Mutating a nanobody against UPF0235 protein SAMN05660330_00324

The target is the bacterial UPF0235 protein SAMN05660330_00324: MPYLQSCKNGGVILELHVQPKASRTQISGLYGERLKVAVGSPPVDGKANKEIVSFFAKLLGVSKKNVEVVSGHKSRQKVVAVAGVAETAVRAQVKESMSCAG

The starting nanobody, numbered sequentially along its chain, was: QVQLVESGGGLVQAGGSLRLSCAASGFTISGRHNHWYRQAPGKEREWVAAIIEILGGPHYADSVKGRFTISRDNAKNTVYLQMNSLKPEDTAVYYCNVAEGGGGGYGPEYWGQGTQVTVSS

This is the structural model for those sequences.
Amino acid sequence: MPYLQSCKNGGVILELHVQPKASRTQISGLYGERLKVAVGSPPVDGKANKEIVSFFAKLLGVSKKNVEVVSGHKSRQKVVAVAGVAETAVRAQVKESMSCAG
Amino acid sequence: QVQLVESGGGLVQAGGSLRLSCAASGFTISGRHNHWYRQAPGKEREWVAAIIEILGGPHYADSVKGRFTISRDNAKNTVYLQMNSLKPEDTAVYYCNVAEGGGGGYGPEYWGQGTQVTVSS
């Protein structure tokens, strides 16, 4: 998974390609080596970042304070950090979401 | 007024080393997320290394782990990328990026102009 980087002390980094104008926030597949995530709001809008934070917090079972858009605040190409999760659990949840999206 | 300036790029033979610097002015880098990205010709910009506050300590893409070291000197307001054991596939323009920490990543984000690294075989 080129879009998923594990961290030594737990947690992961996810490299996203964000697509706007969706009816709901969801993992929608791959875009190159990035995880494609659909959102309702434009990627340049702080609302899109809030949608992404809420989505991954719920998906991965962590509090929103453990999820942060750490780069690409106004870009379709975003980097998201998630603390307090095991890499293996993240891989499983992302793979499940991608299978359902396909 | 707000500026990131990369330096230290150049031409180097495979197996060589370079140290990139990213000097910030108009804001402080401490307490913020600090990234290096790179973009090879015809490719999308890719994340390389970061200092990310909520994850504690340096983080690296798999392609550079063990070869590159990101560091930060808060007194000099500068981020570094030490690049060792360079390979031709490391050839790219390297960009410094600093993003506001806290608040769920909603604050300002700054980019440098880039510095060219060329690794010859």
């Amino acid at each position: 998974m080129p879009y998923l980087q594990s961290c030594k002390n737990g947690g992961v980094i996810l490299e996203l390609h964000v697509q706007p104008k969706a009816s709901r926030t969801q993992i929608s597949g791959l875009y190159g080596e990035r995880l494609k995530v659909a959102v309702g709001s434009p990627p340049v809008d702080g609302k899109a970042n809030k949608e992404i934070v809420s989505f991954f917090a719920k998906l991965l079972g962590v509090s929103k304070k453990n999820v942060e858009v750490v780069s690409g605040h106004k870009s379709r190409q975003k980097v998201v950090a998630v603390a307090g999760v095991a890499e293996t659990a993240v891989r499983a949840q992302v793979k499940e979401s991608m299978s359902c999206a396909g | 007024q707000v500026q990131l300036v990369e330096s230290g790029g150049g031409l180097v033979q495979a197996g060589g080393s370079l140290r990139l610097s990213c000097a910030a002015s108009g804001f402080t880098i401490s307490g913020r997320h600090n990234h290096w990205y790179r973009q090879a010709p015809g490719k999308e910009r890719e994340w390389v290394a970061a200092i990310i506050e909520i994850l504690g300590g340096p983080h690296y893409a798999d392609s550079v782990k063990g070869r590159f070291t990101i560091s930060r000197d808060n007194a000099k307001n500068t981020v570094y990328l030490q690049m060792n054991s360079l390979k031709p596939e490391d050839t790219a323009v390297y960009y410094c990026n600093v993003a506001e920490g806290g608040g769920g990543g909603y604050g300002p984000e700054y980019w440098g102009q880039g510095t060219q690294v060329t690794v010859s075989s």

All structures and effects described here were computed, and none was measured in an experiment.

Round 1. The starting design, the first template, received leucine in place of Ile54, a CDR2 residue that rested against the target's Ala81. Predicted binding was unchanged, and the mutation was not kept. Leucine also reached target Asn66 and Ala83, but the two similarly hydrophobic isomers apparently served about equally well.

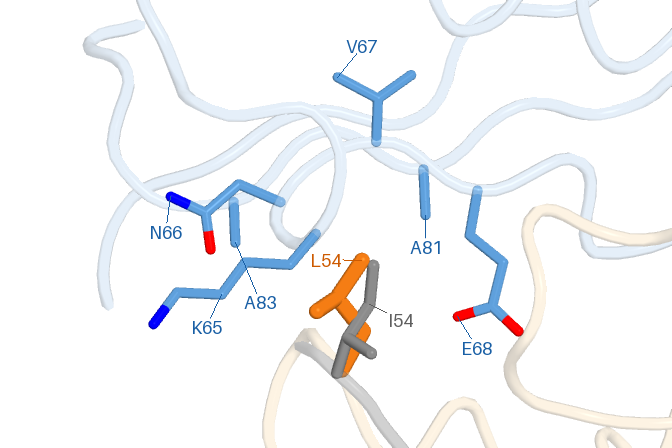
Leucine (orange) in place of Ile54 (gray), with target residues including Asn66, Ala81 and Ala83 in blue. In every panel, a dashed line is a polar contact in that particular model; the text follows the consensus of the predictions, so the two can differ.

Round 2. Glutamate went in place of Leu55 in CDR2, with tyrosine in place of both Asn97 and Ala99 and glutamate in place of Gly101 in CDR3. Leu55 had covered target Cys7, Ile13, Ala81 and Ala83, Asn97 had hydrogen-bonded to target Ser71, and the other two had only grazed the target. The set was predicted to weaken binding greatly and was dropped. No reliable binding geometry emerged. Placing a charge on a nonpolar patch may have contributed, though no mutation was isolated.

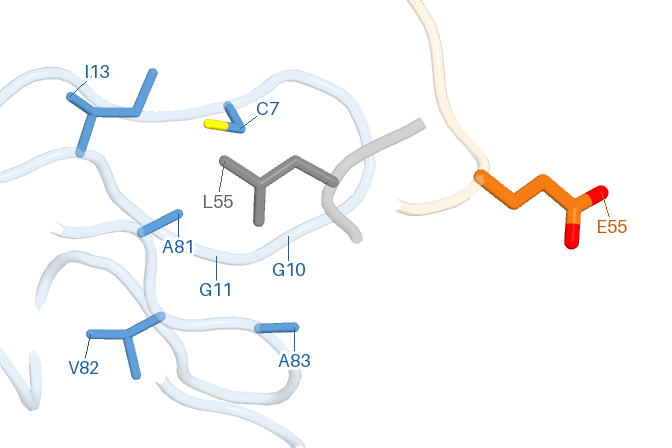
Glutamate in place of Leu55, overlaid on the earlier pose, near target Cys7, Ile13, Ala81 and Ala83.

Round 3. This variant had phenylalanine in place of Ile52, alanine in place of Gly56 and serine in place of Gly105. Ile52 had lain against target Ile13 and Val70, Gly56 had brushed target Asn9, and the Gly105 backbone had hydrogen-bonded to target Asn49 and His73. Predicted binding was reduced, so the template stood. The complex was too uncertain to interpret, although an aromatic ring might fit poorly in the space isoleucine had filled.

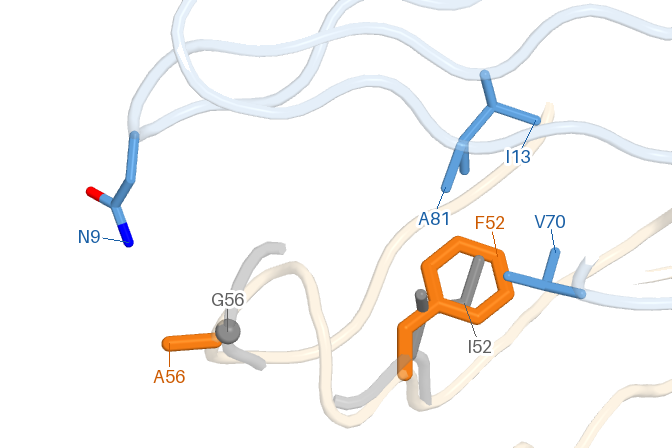
Phenylalanine in place of Ile52 and alanine in place of Gly56, superimposed on the earlier pose, with target Asn9, Ile13 and Val70.

Round 4. Tyrosine in place of Leu55 came with aspartate in place of Glu100 and threonine in place of Gly107. Leu55 had occupied the nonpolar patch around target Ile13, Glu100 had made only glancing contact, and the Gly107 backbone had hydrogen-bonded to target His73. These mutations were predicted to weaken binding and were discarded. With no dependable pose, the cause remained open, tyrosine's bulk being one candidate.

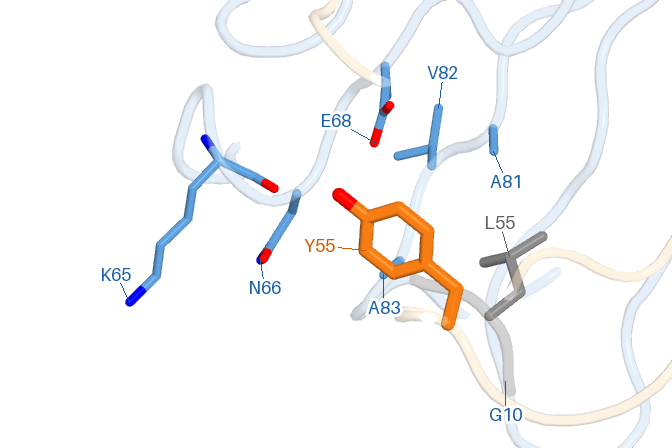
Tyrosine in place of Leu55, overlaid on the earlier pose, near target Asn66, Ala81 and Ala83.

Round 5. The mutations were valine in place of Ile52, histidine in place of Leu55 and leucine in place of Gly105. The old CDR2 pair had covered target Ile13 and its nonpolar neighbours, while Gly105 had bonded through its backbone to target Asn49 and His73. Predicted binding was sharply reduced, and nothing was retained. The placement was again uncertain. A shorter side chain at 52 and a more polar one at 55 could both have eroded hydrophobic contact.

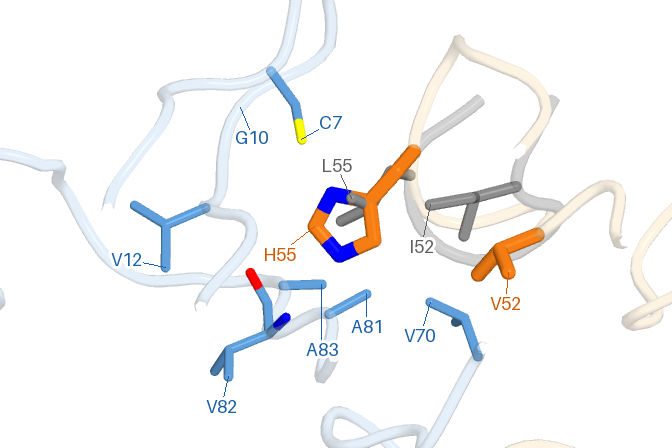
Histidine in place of Leu55 and valine in place of Ile52, with target Cys7, Val70, Ala81 and Ala83.

Round 6. CDR1 received tryptophan in place of His35, which had hydrogen-bonded to the backbone of target Val70 and leaned on Val70 and Ser71. Predicted binding was improved, and this became the template. Tryptophan kept those interactions and extended to target Val79. Its indole probably suited these strands because it retained an NH donor while covering more nonpolar surface. The gain came despite the loss of the bond between binder Asn97 and target Ser71.

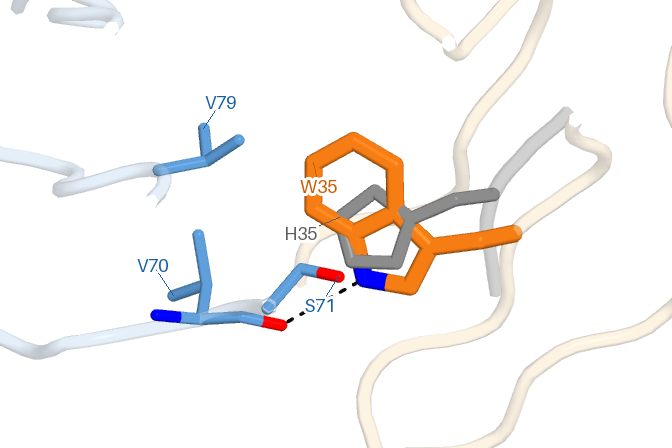
Tryptophan in place of His35, beside target Val70, Ser71 and Val79.

Round 7. Alanine was tried in place of Gly104, a CDR3 residue that had skimmed target Asn49, Lys50 and Val53. This left predicted binding essentially unchanged and was not adopted. Alanine met Lys50 on a target helix, while binder Leu55 lost touch with target Cys7. One added methyl group probably buried too little to matter.

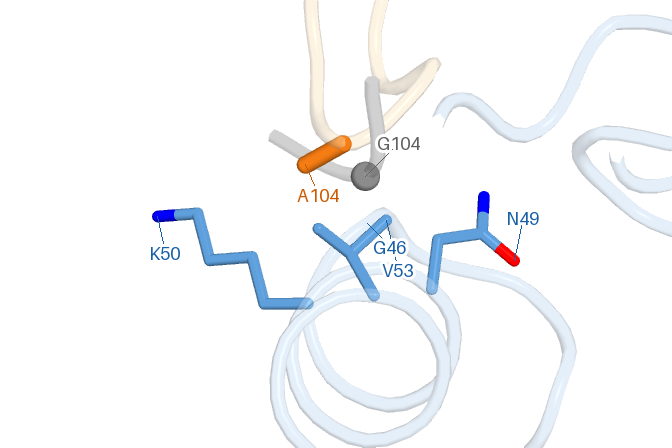
Alanine in place of Gly104, near target Asn49, Lys50 and Val53.

Round 8. Tyrosine in place of His33 was combined with valine in place of Gly102 and glutamine in place of Gly105. His33 had hydrogen-bonded to target Glu68 and touched Val70, Gly102 had grazed Glu68, and Gly105 had no consistent partner in this template. The combination was predicted to weaken binding and was set aside. Tyrosine preserved the Glu68 bond, valine made little contact and glutamine reached target Lys50, while binder Glu109 stopped packing against target His73. These shifts did not clearly explain the decline.

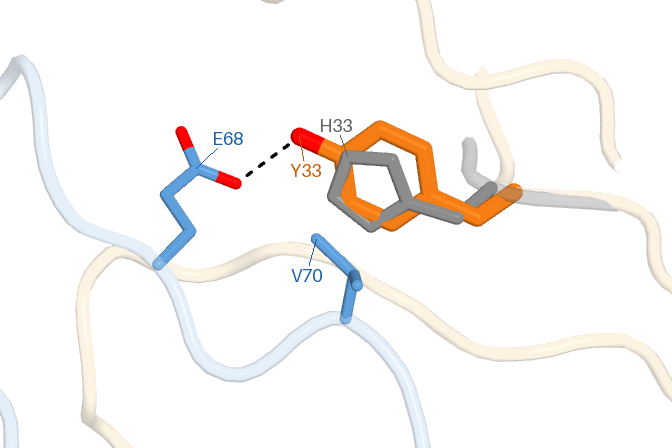
Tyrosine in place of His33, with target Glu68 and Val70.

Round 9. This round put valine in place of Ile52, methionine in place of Leu55, serine in place of Gly105 and histidine in place of Glu109. The CDR2 pair had sat on the patch around target Ile13, and Gly105 had lacked a steady partner. Glu109 had hydrogen-bonded to target Ser71 and the backbone of Gly72 and His73. Predicted binding was greatly reduced, and the template stayed. No trustworthy pose was found. Losing the carboxylate that gripped this target loop was a plausible cause, as was disturbing CDR2.

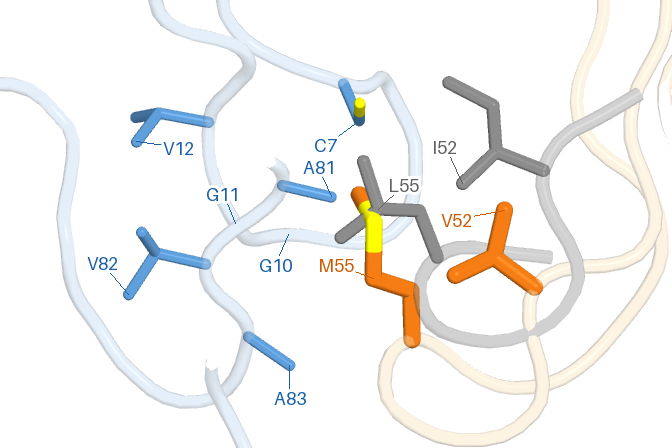
Methionine in place of Leu55 and valine in place of Ile52, near target Cys7, Ala81 and Ala83.

Round 10. CDR3 received proline in place of Gly101, tyrosine in place of Gly105 and asparagine in place of Pro108. Gly101 had brushed target Glu68, Pro108 had brushed target His73, and Gly105 had held no lasting contact. Predicted binding stayed about level, so the set was not kept. Tyrosine lay against target Gly46, Asn49 and Lys50, but binder Gly107 and Glu109 lost interactions with His73. The gains and losses may have cancelled.

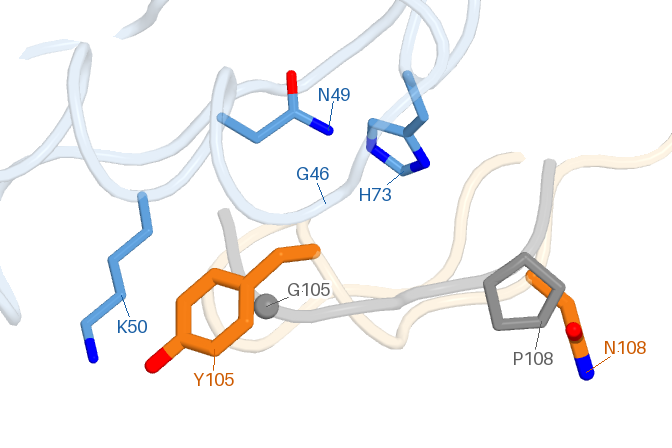
Tyrosine in place of Gly105 and asparagine in place of Pro108, with target Gly46, Asn49, Lys50 and His73.

Round 11. Valine in place of Glu53 and leucine in place of Ile54 were joined by proline in place of Gly101 and asparagine in place of Pro108. Ile54 had by now been touching target Asn66, Glu68 and Ala83, while the others had little or no contact. Together they were predicted to strengthen binding, and all entered the template. Leucine contacted Ala81 instead of Glu68, and the rest remained peripheral. Leucine alone had been neutral in round 1, so the contacts explained little, and altered loop shape or charge may have helped.

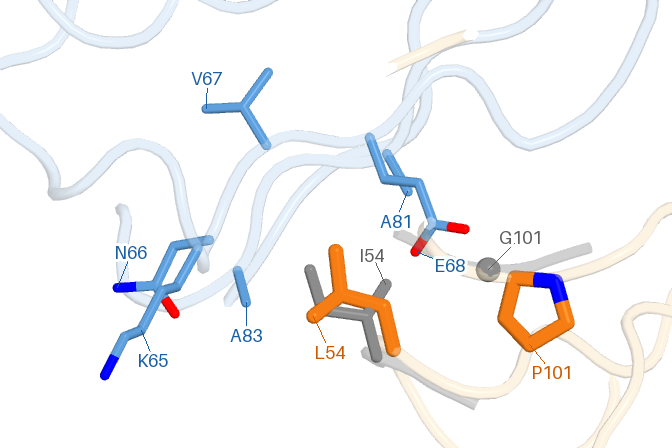
Leucine in place of Ile54 and proline in place of Gly101, with target Asn66, Glu68, Ala81 and Ala83.

Round 12. The variant carried proline in place of Ala99, tryptophan in place of Gly107 and valine in place of Asn108. Ala99 and Asn108 had only skirted target His73, whereas Gly107 had made a backbone hydrogen bond to it. Predicted binding fell steeply, and the mutations were rejected. Proline touched His73, and tryptophan spread over target Asn49, His73 and Lys74. However, the backbone bond at 107 disappeared, as did the binder's Gly105 and Tyr60 hydrogen bonds and its Glu44 salt bridge to target Arg34. Added bulk or rigidity may have shifted the whole nanobody.

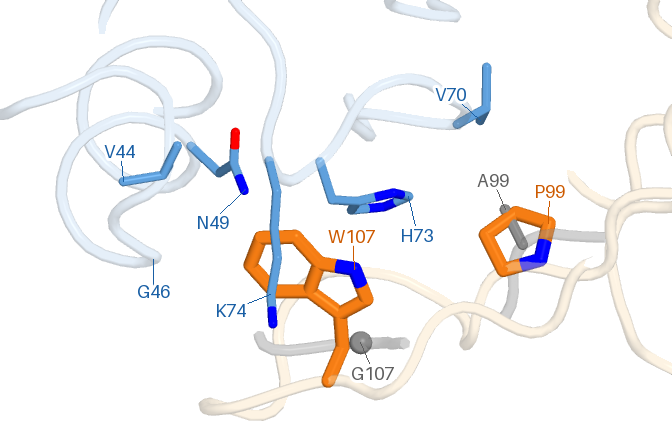
Tryptophan in place of Gly107 and proline in place of Ala99, near target Asn49, His73 and Lys74.

Round 13. CDR1 received tyrosine in place of Arg32 and leucine in place of Asn34, and CDR3 tyrosine in place of Gly105. Only Gly105 had a steady interaction, a backbone hydrogen bond to target Asn49. Predicted binding was improved, and all three were carried forward. Tyr105 rested on target Lys50, binder Gly104 took over the Asn49 bond, and binder Asn97 regained target Ser71. The new CDR1 residues made no lasting contact. Since Tyr105 had also been in the neutral round 10, they may have helped indirectly by shaping their loop.

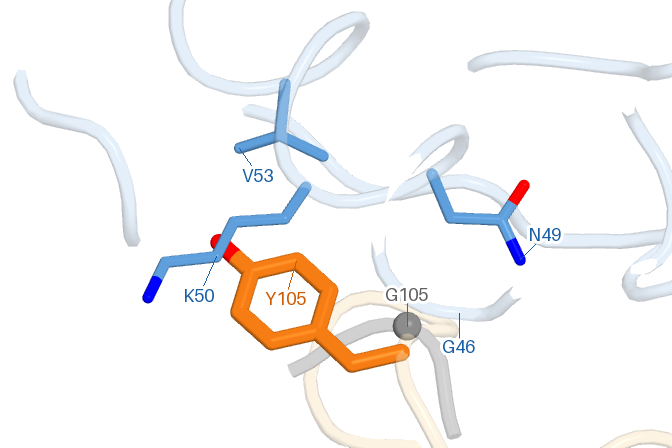
Tyrosine in place of Gly105, beside target Gly46, Asn49, Lys50 and Val53.

Round 14. Tyrosine went in place of Gly103, whose backbone had hydrogen-bonded to target Glu68. There was no appreciable change in predicted binding, and glycine stayed. The tyrosine found no steady partner and the bond was lost, suggesting that this bond contributed little.

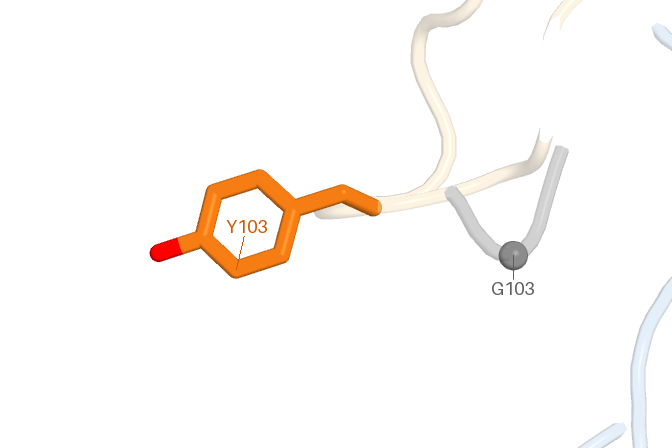
Tyrosine in place of Gly103, with the old binder overlaid on the new pose and no target residue near enough to draw.

Round 15. CDR2 received glutamate in place of His59, which had lain against target Cys7 and Ile13. Predicted binding was unchanged, as was the template. Glutamate kept those contacts and hydrogen-bonded to the backbone of target Lys8. The new bond may only have repaid the cost of taking a charged group out of water.

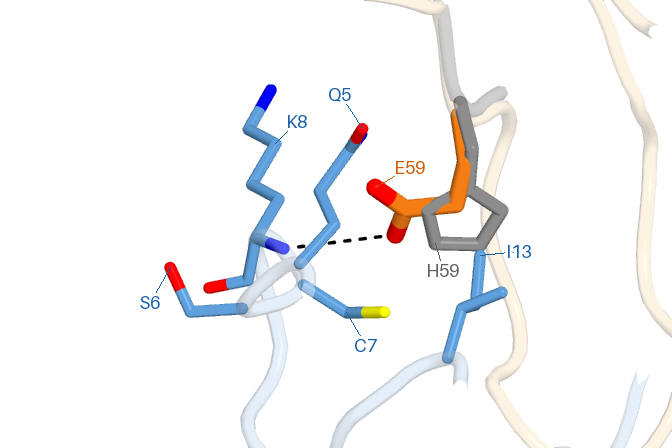
Glutamate in place of His59, with target Cys7, Lys8 and Ile13.

Round 16. The mutations were asparagine in place of Gly103, arginine in place of Tyr105 and leucine in place of Gly107. The glycines had made backbone hydrogen bonds to target Glu68 and His73 respectively, and Tyr105 had leaned on target Lys50. The set was predicted to strengthen binding and was adopted. Asn103 touched target Val53 and hydrogen-bonded to the Val67 backbone. Arg105 formed a salt bridge with target Asp45 and lay along Gly46 and the like-charged Lys47. Leu107 rested on His73, which gained a bond to the backbone of binder Glu100. Better polar pairing and packing probably combined, though no mutation was tested alone.

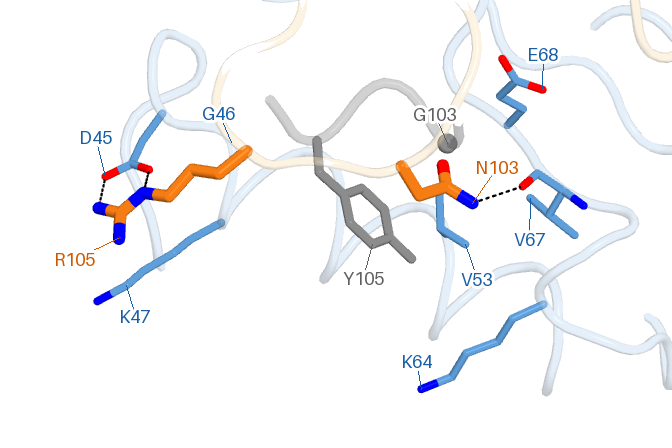
Arginine in place of Tyr105 and asparagine in place of Gly103, with target Asp45, Lys47, Val53 and Val67.

The round 16 design was the best overall, combining the mutations of rounds 6, 11, 13 and 16. Its predicted binding was greatly improved over the start, with a confidently modelled interface. Its sequence was: QVQLVESGGGLVQAGGSLRLSCAASGFTISGYHLWWYRQAPGKEREWVAAIIVLLGGPHYADSVKGRFTISRDNAKNTVYLQMNSLKPEDTAVYYCNVAEPGNGRYLNEYWGQGTQVTVSS

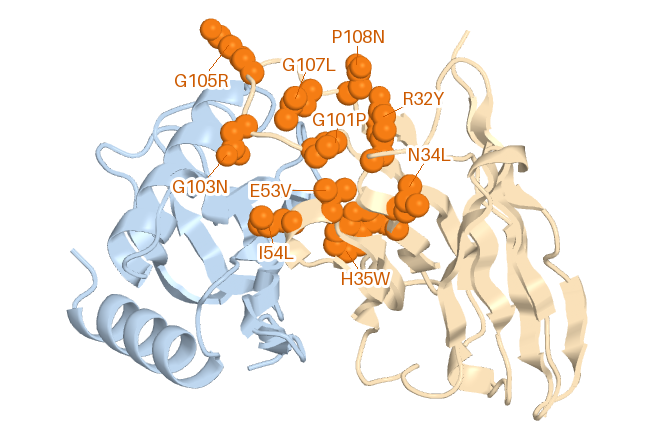
The final complex, with the target in pale blue, the binder in pale orange and side chains differing from the start as orange spheres.

For this target, the predictions favored hydrophobic cover on the strands, with hydrogen bonds alongside. The clearest case was tryptophan at binder position 35, over target Val70, Ser71 and Val79, the only mutation to improve predicted binding alone. Aliphatic residues at binder 52, 54 and 55 suited the surface formed by target Ile13, Val70, Ala81 and Ala83, with isoleucine or leucine serving at 54. Binder His33 paired with target Glu68, while binder Tyr37, Asn97 and Glu109 bonded to target Ser71, and Glu109 also held the following loop. The framework added Trp47 against target Ile13 and Glu15, and Glu44 against target Arg34.

In CDR3, the predictions favored, as a set, a small polar side chain at 103, a long positive one at 105 reaching target Asp45, and leucine at 107 against target His73. They argued against replacing binder Ile52, Leu55 or Glu109, and against combining proline at 99 with tryptophan at 107, although all those warnings came from variants with several mutations. Extra contacts alone, as at binder 59 and 104, did not guarantee stronger predicted binding.